Designing a minibinder against a Eubacteriales M1 peptidase

The target was a peptidase M1 membrane alanine aminopeptidase domain-containing protein from Eubacteriales, possibly just one domain of it: MAGGGYAGDGASLLDEADFTAHNLGDADKGGGAAEVMIHELVHQWWGLGNMFDTADPWSAEGLTCYTTYRIAKELYGEDYAREHYVNQWRAEVEDYYLNFYVRRPEYLEALPEAERLAISNSLSGMRRYSEMPLKILKAEELVGGEAAMDELLHGLFNRELDPMYPYLTYQEFLDACGLTEEDLTLD

The starting design was a 67-residue minibinder with three helices: DIYDFILKVLEFLAERYKSPKLEVIYPEFKKAVKEVEKFAKKHGLKNPKEIFEIILERLRKIKEKYR

The site was mostly helical and largely hydrophobic. Binder helix 1 lay along target Met37, Ile38, Leu41, Val42, Trp45, Ile71 and Leu75, ending near the charged Arg70, Glu74 and Asp150. The following binder loop met target Trp45, Trp46, His154, Phe157 and Asn158, while helix 3 reached target Leu14, Phe19, Glu40 and Gln44.

All structures and binding changes described here came from computer prediction, not laboratory measurement. Each mutant carried one or two swaps and was compared with the template, meaning the best design up to that point.

1. E53L, in binder helix 3, increased predicted affinity. Glu53 had only grazed target Ala11, whereas leucine rested against both Ala11 and Leu14. A nonpolar side chain probably suited these neighbours better than a carboxylate. Although binder Arg16 lost its salt bridge to target Glu74, this mutant became the template.

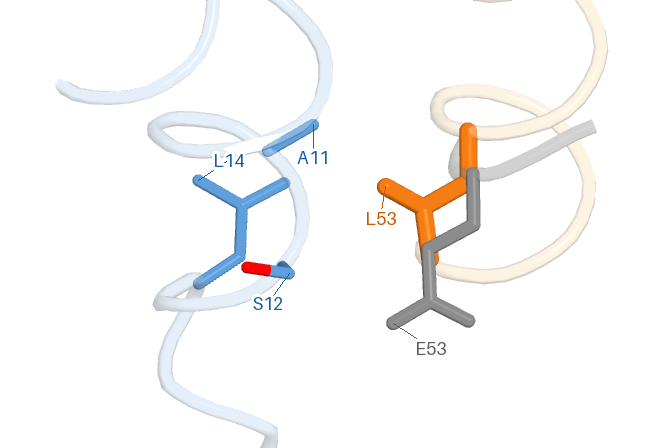
The E53L swap near target Ala11, Ser12 and Leu14, with the old side chain in gray, the new one in orange and target residues in blue. Throughout, dashed lines are the polar contacts of just the one model drawn; the text goes by what most predictions agree on, which may be fewer bonds.

2. With L13I in helix 1, predicted affinity decreased sharply, and the swap was dropped. Isoleucine touched target Val42, Trp45 and Ile71 just as leucine had, so the local contacts did not explain the result. Branching nearer the backbone may have shifted the binder, since its Tyr17, Phe52 and Leu53 lost contact with target His154, Phe19 and Leu14, respectively.

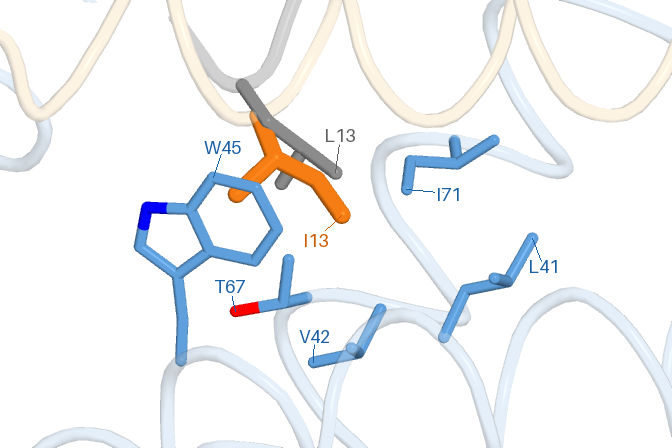
The L13I swap among target Leu41, Val42, Trp45, Thr67 and Ile71.

3. N47G and R60A together left predicted affinity about the same. Binder Asn47, in the loop before helix 3, had formed a hydrogen bond with target Glu16 that glycine did not replace. Position 60, in helix 3, had no lasting target contact in either form. The hydrogen bond appeared dispensable, and the template was kept.

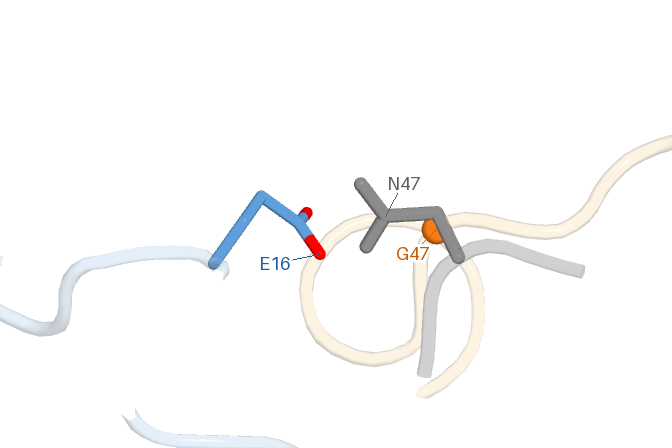
The N47G swap beside target Glu16.

4. The helix 1 mutant L13Y greatly underperformed the template in silico and was set aside. Tyrosine still met target Val42 and Trp45, but traded Ile71 for Thr67 and hydrogen-bonded to Trp46. Binder Arg16 regained target Glu74, yet the adjoining loop lost contacts with target Phe157 and Asn158. The larger, polar ring probably disturbed a space fitted to leucine.

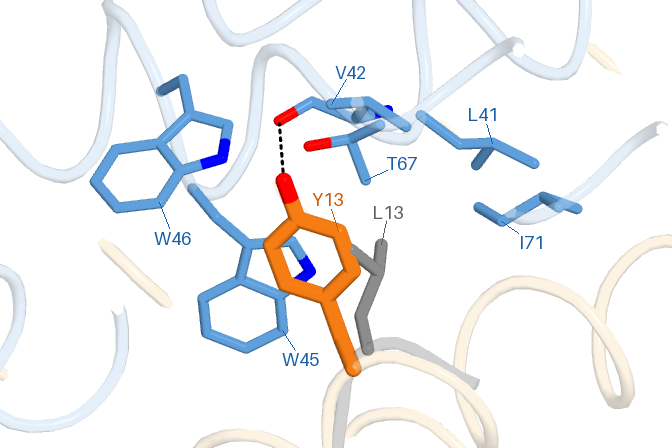
The L13Y swap with target Val42, Trp45, Trp46, Thr67 and Ile71.

5. F5A, early in helix 1, caused a large decrease in predicted affinity. The phenylalanine ring had occupied a patch formed by target Ala27, Ala34, Met37, Ile38 and Leu75, while alanine touched only Leu24. A methyl group presumably buried too little of this hydrophobic surface. Phe5 stayed in the template.

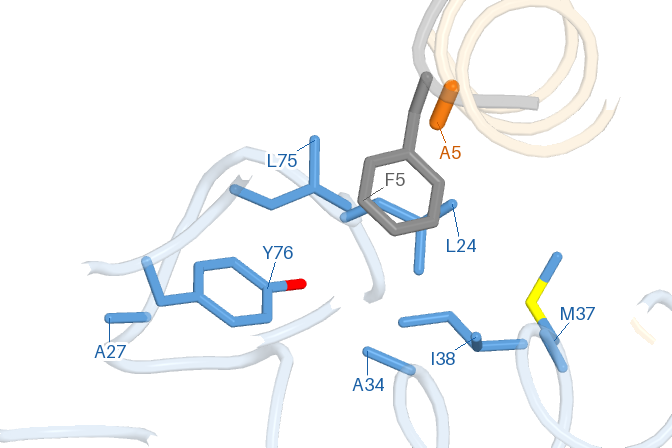
The F5A swap with target Leu24, Ala27, Ala34, Met37, Ile38 and Leu75.

6. Predicted affinity decreased with R16T, at the end of helix 1. Arginine had formed a salt bridge with target Asp150, despite lying near the positive Arg70. Threonine still touched Asp150 but offered no charge to pair with it, suggesting that the attraction had outweighed the repulsion. The swap was not kept.

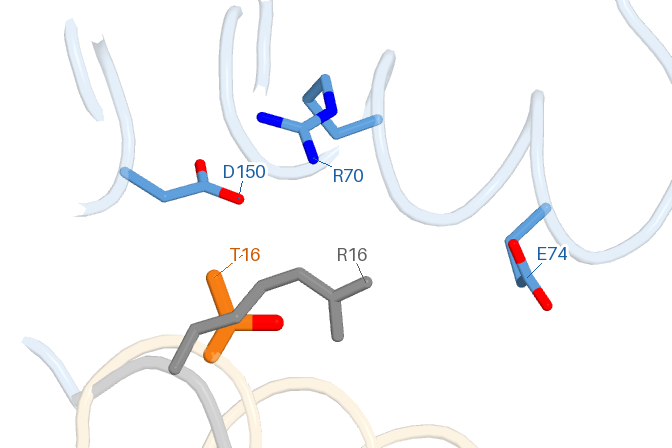
The R16T swap near target Arg70, Glu74 and Asp150.

7. A mutant combining Y17N, in the loop after helix 1, with K49N, in helix 3, underperformed by a wide margin in silico. Binder Tyr17 had contacted target Trp45, Trp46, Leu153, His154 and Phe157, of which asparagine retained only Trp45. Binder Asn49 held on to target Leu14 but lost lysine's salt bridge to Glu16 and contact with Phe19. Either swap could have been costly, and neither was retained.

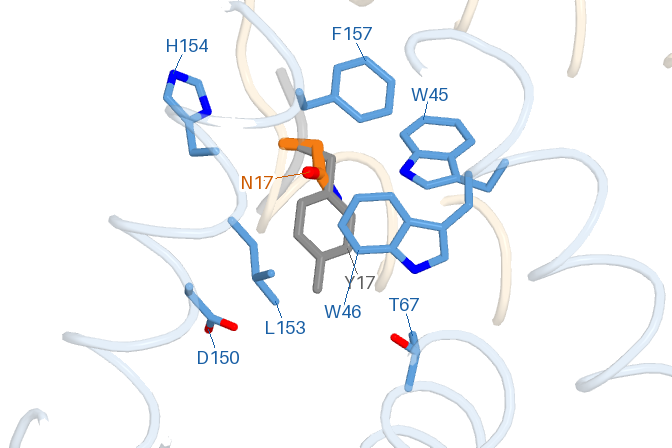
The Y17N swap with target Trp45, Trp46, Leu153, His154 and Phe157.

8. The neighbouring loop swaps Y17M and K18N decreased predicted affinity steeply and were discarded. Met17 made a backbone hydrogen bond to target Trp45, but its side chain left tyrosine's aromatic surroundings for Thr67 and Arg70. Asn18 touched target His154 without the backbone hydrogen bonds that Lys18 had made to His154 and Asn158. Binder Arg16 also switched from target Asp150 to Glu74. The loop seemed to have rearranged, though the two swaps' effects could not be separated.

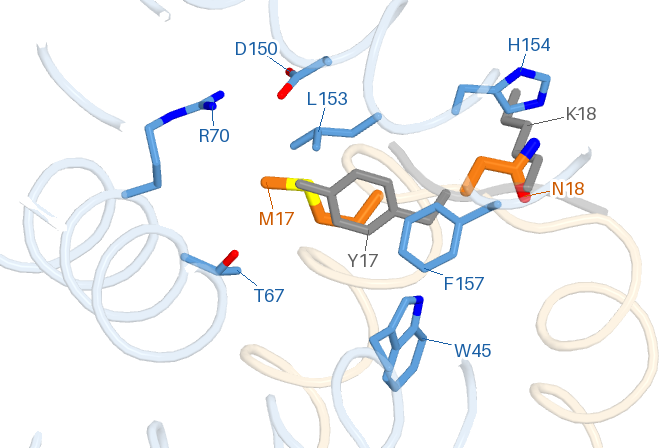
The Y17M and K18N swaps with target Trp45, Thr67, Arg70, His154 and Phe157.

9. R16N strongly underperformed in silico, leaving the template as it was. Asparagine merely brushed target Asp150 and His154, giving up both the salt bridge and the close contact that arginine had made with Asp150. Threonine had at least preserved that contact, which may explain its milder penalty.

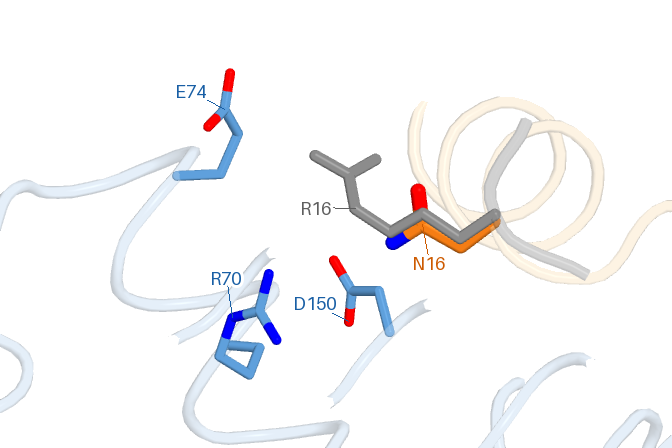
The R16N swap near target Arg70, Glu74 and Asp150.

10. In helix 3, F52R brought a large decrease in predicted affinity and was rejected. Phenylalanine had lain against target Phe19, Met37, Glu40 and Leu41. Arginine kept only Met37 and found a salt bridge with Asp18, while binder Ile2 and Lys49 parted from target Met37 and Leu14, respectively. The new charge pair apparently could not repay the lost hydrophobic packing.

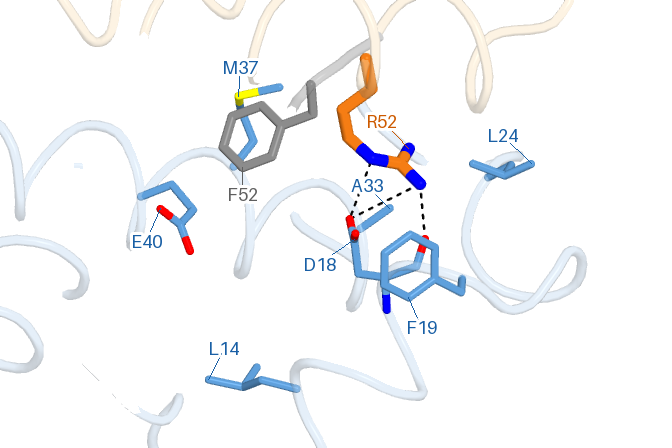
The F52R swap with target Leu14, Asp18, Phe19, Met37 and Glu40.

11. The E28K mutant performed about level with the template in silico. Neither glutamate nor lysine at this helix 2 position engaged the target consistently, which was probably why reversing the charge mattered so little. The swap was not carried forward.

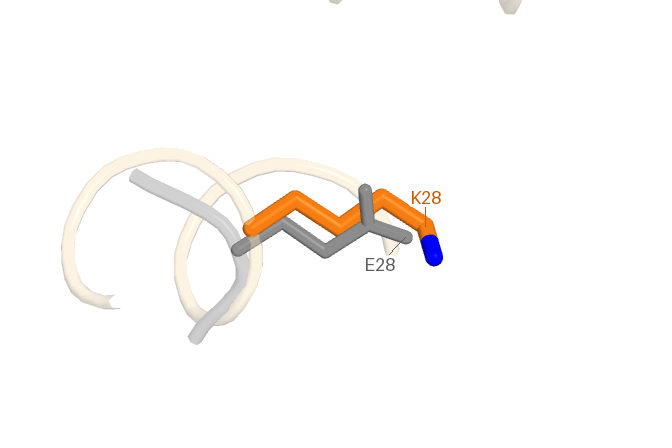
The E28K swap, with no target residue close enough to be drawn.

12. F12W, in helix 1, outperformed the template in silico. Phenylalanine had leaned on target Arg70, Ile71 and Glu74. Tryptophan kept Arg70 and Ile71, reached Thr67 and hydrogen-bonded to Glu74, and binder Arg16 recovered its own salt bridge to that glutamate. The indole plausibly suited this partly polar edge by pairing a broad ring with an NH donor. This mutant became the template.

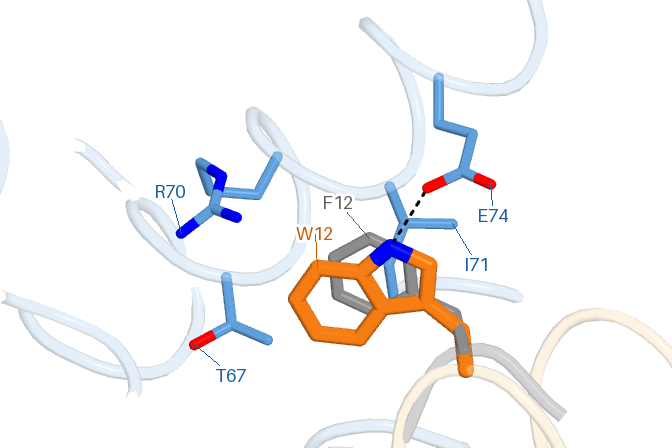
The F12W swap with target Thr67, Arg70, Ile71 and Glu74.

13. Pairing Y17H in the loop with L22Y in helix 2 left predicted affinity essentially unchanged. His17 stayed against target Trp45, Trp46 and Phe157 and added a hydrogen bond to Trp46, but lost Leu153 and His154. Tyr22 kept leucine's contacts with target Trp45 and Phe157, adding Gly49 and a hydrogen bond to the Gln44 backbone. Histidine may have been an adequate aromatic substitute, or gains at one position may have offset losses at the other. The template was retained.

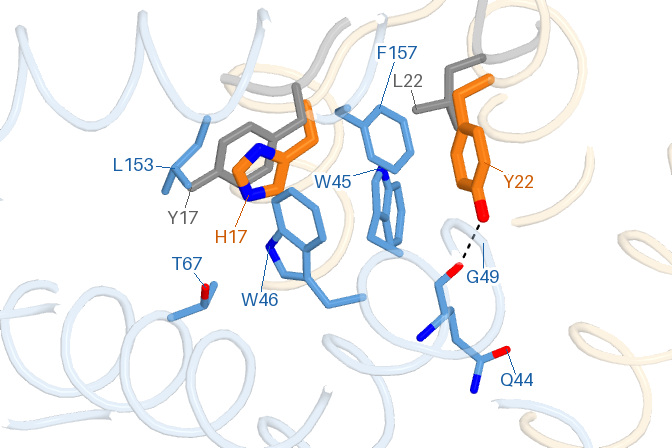
The Y17H and L22Y swaps with target Gln44, Trp45, Trp46, Gly49 and Phe157.

14. With L22M in helix 2 and N47D in the loop before helix 3, predicted affinity increased. Methionine touched target Trp45 and Phe157 as leucine had, and binder position 47 had no persistent partner on the target before or after. The contacts therefore offered no explanation, and neither swap could be credited alone. Both entered the template.

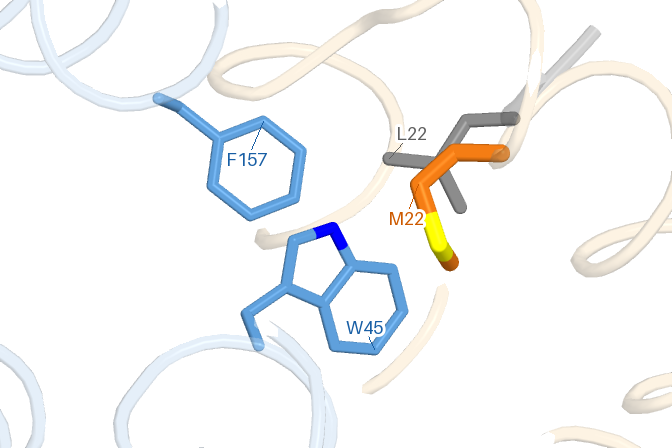
The L22M swap beside target Trp45 and Phe157.

15. The loop swap K18S made no appreciable difference to predicted affinity and was not adopted. Serine preserved the backbone hydrogen bonds to target His154 and Asn158 and added a hydrogen bond to His154. This position seemed to contribute mainly through its backbone, which either residue could supply.

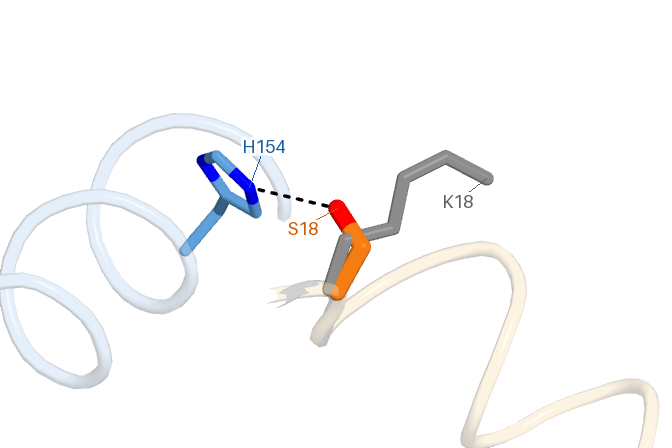
The K18S swap beside target His154.

16. For R16D, the decrease in predicted affinity was large. Arginine's salt bridges to target Glu74 and Asp150 disappeared, and the new carboxylate sat near the equally negative Asp150. Together with the threonine and asparagine mutants, this suggested that the site favored a long, positive side chain despite target Arg70. The template kept Arg16.

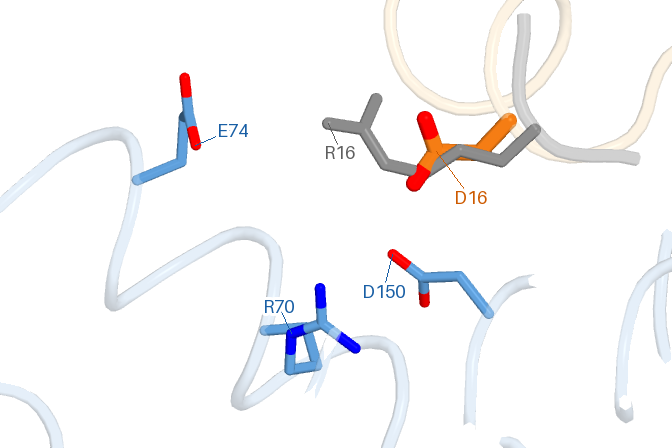
The R16D swap near target Arg70, Glu74 and Asp150.

17. Y17N, this time alone, underperformed heavily in silico and was dropped. Asparagine still touched target Trp45 and Phe157, but lost Trp46, Leu153, His154 and the backbone hydrogen bond to Trp45. A small amide probably could not fill the space of an aromatic ring. This swap might thus have sufficed to explain mutant 7, although the template had changed since.

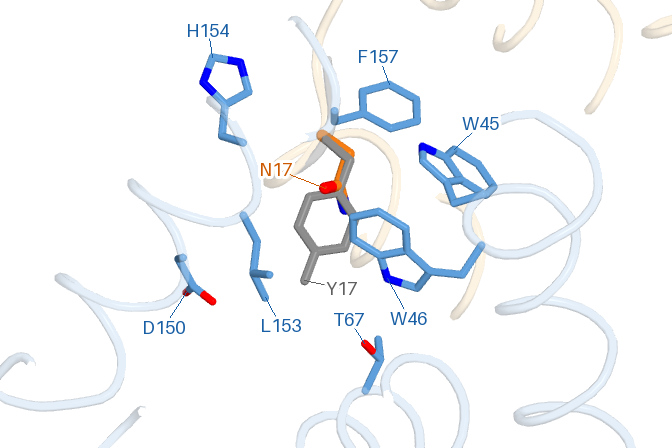
The Y17N swap among target Trp45, Trp46, Leu153, His154 and Phe157.

18. F52L, in helix 3, decreased predicted affinity and was not kept. Phenylalanine had spanned target Met37, Glu40 and Leu41, whereas leucine reached only Met37. The penalty was milder than arginine's on an earlier template, suggesting that hydrophobic character helped but the ring's size and shape also mattered.

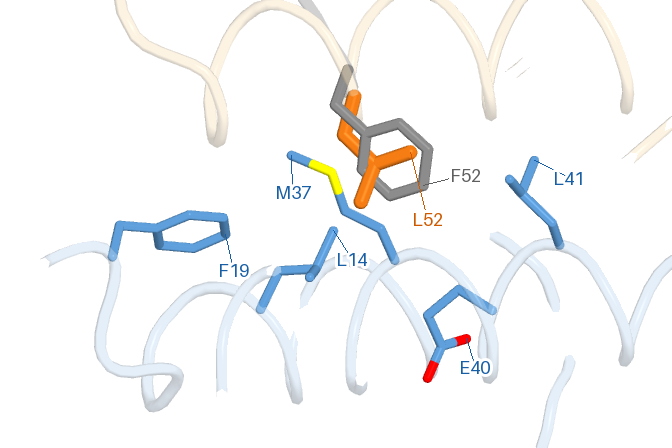
The F52L swap with target Leu14, Phe19, Met37, Glu40 and Leu41.

The best design overall was mutant 14, which carried F12W, L22M, N47D and E53L. It far outperformed the starting design in silico, and its interface was predicted with confidence.

Final sequence: DIYDFILKVLEWLAERYKSPKMEVIYPEFKKAVKEVEKFAKKHGLKDPKEIFLIILERLRKIKEKYR

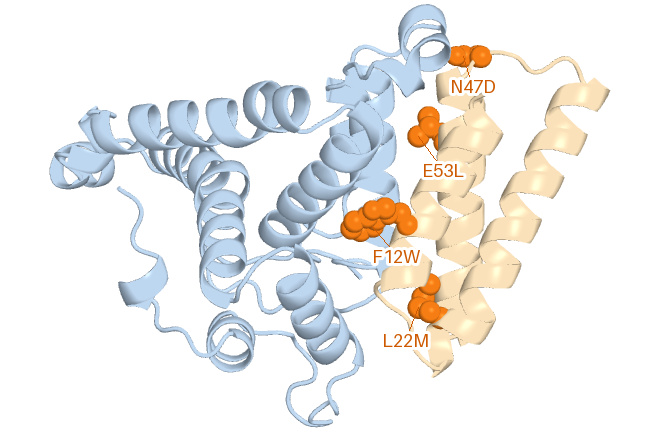
The whole final complex, with the target in pale blue, the binder in pale orange and side chains that differ from the start as orange spheres.

Against this target, the predictions favored a binder anchored by well-fitted hydrophobic side chains. These were Phe5 on the patch around target Met37, Ile38 and Leu75, Phe52 across target Met37, Glu40 and Leu41, and Leu13 among target Val42, Trp45 and Ile71. In the binder loop they favored an aromatic ring at position 17 against target Trp45, Trp46 and Phe157, with histidine tolerated in place of tyrosine when accompanied by L22Y. Backbone hydrogen bonds from position 18 to target His154 and Asn158 also appeared worth preserving.

Around that core, the predictions preferred tryptophan at binder position 12 beside target Glu74, arginine at 16 facing target Glu74 and Asp150, and leucine at 53 against target Leu14. Binder Met22 and Asp47 were favored as a pair, while the swaps tried at positions 28 and 60, without lasting target contacts, appeared neutral. The changes to avoid, by these predictions, were replacing the rings at 5, 17 or 52 with smaller nonaromatic side chains, putting isoleucine or tyrosine at 13, removing the positive charge at 16, and trading the hydrophobic packing at 52 for a salt bridge.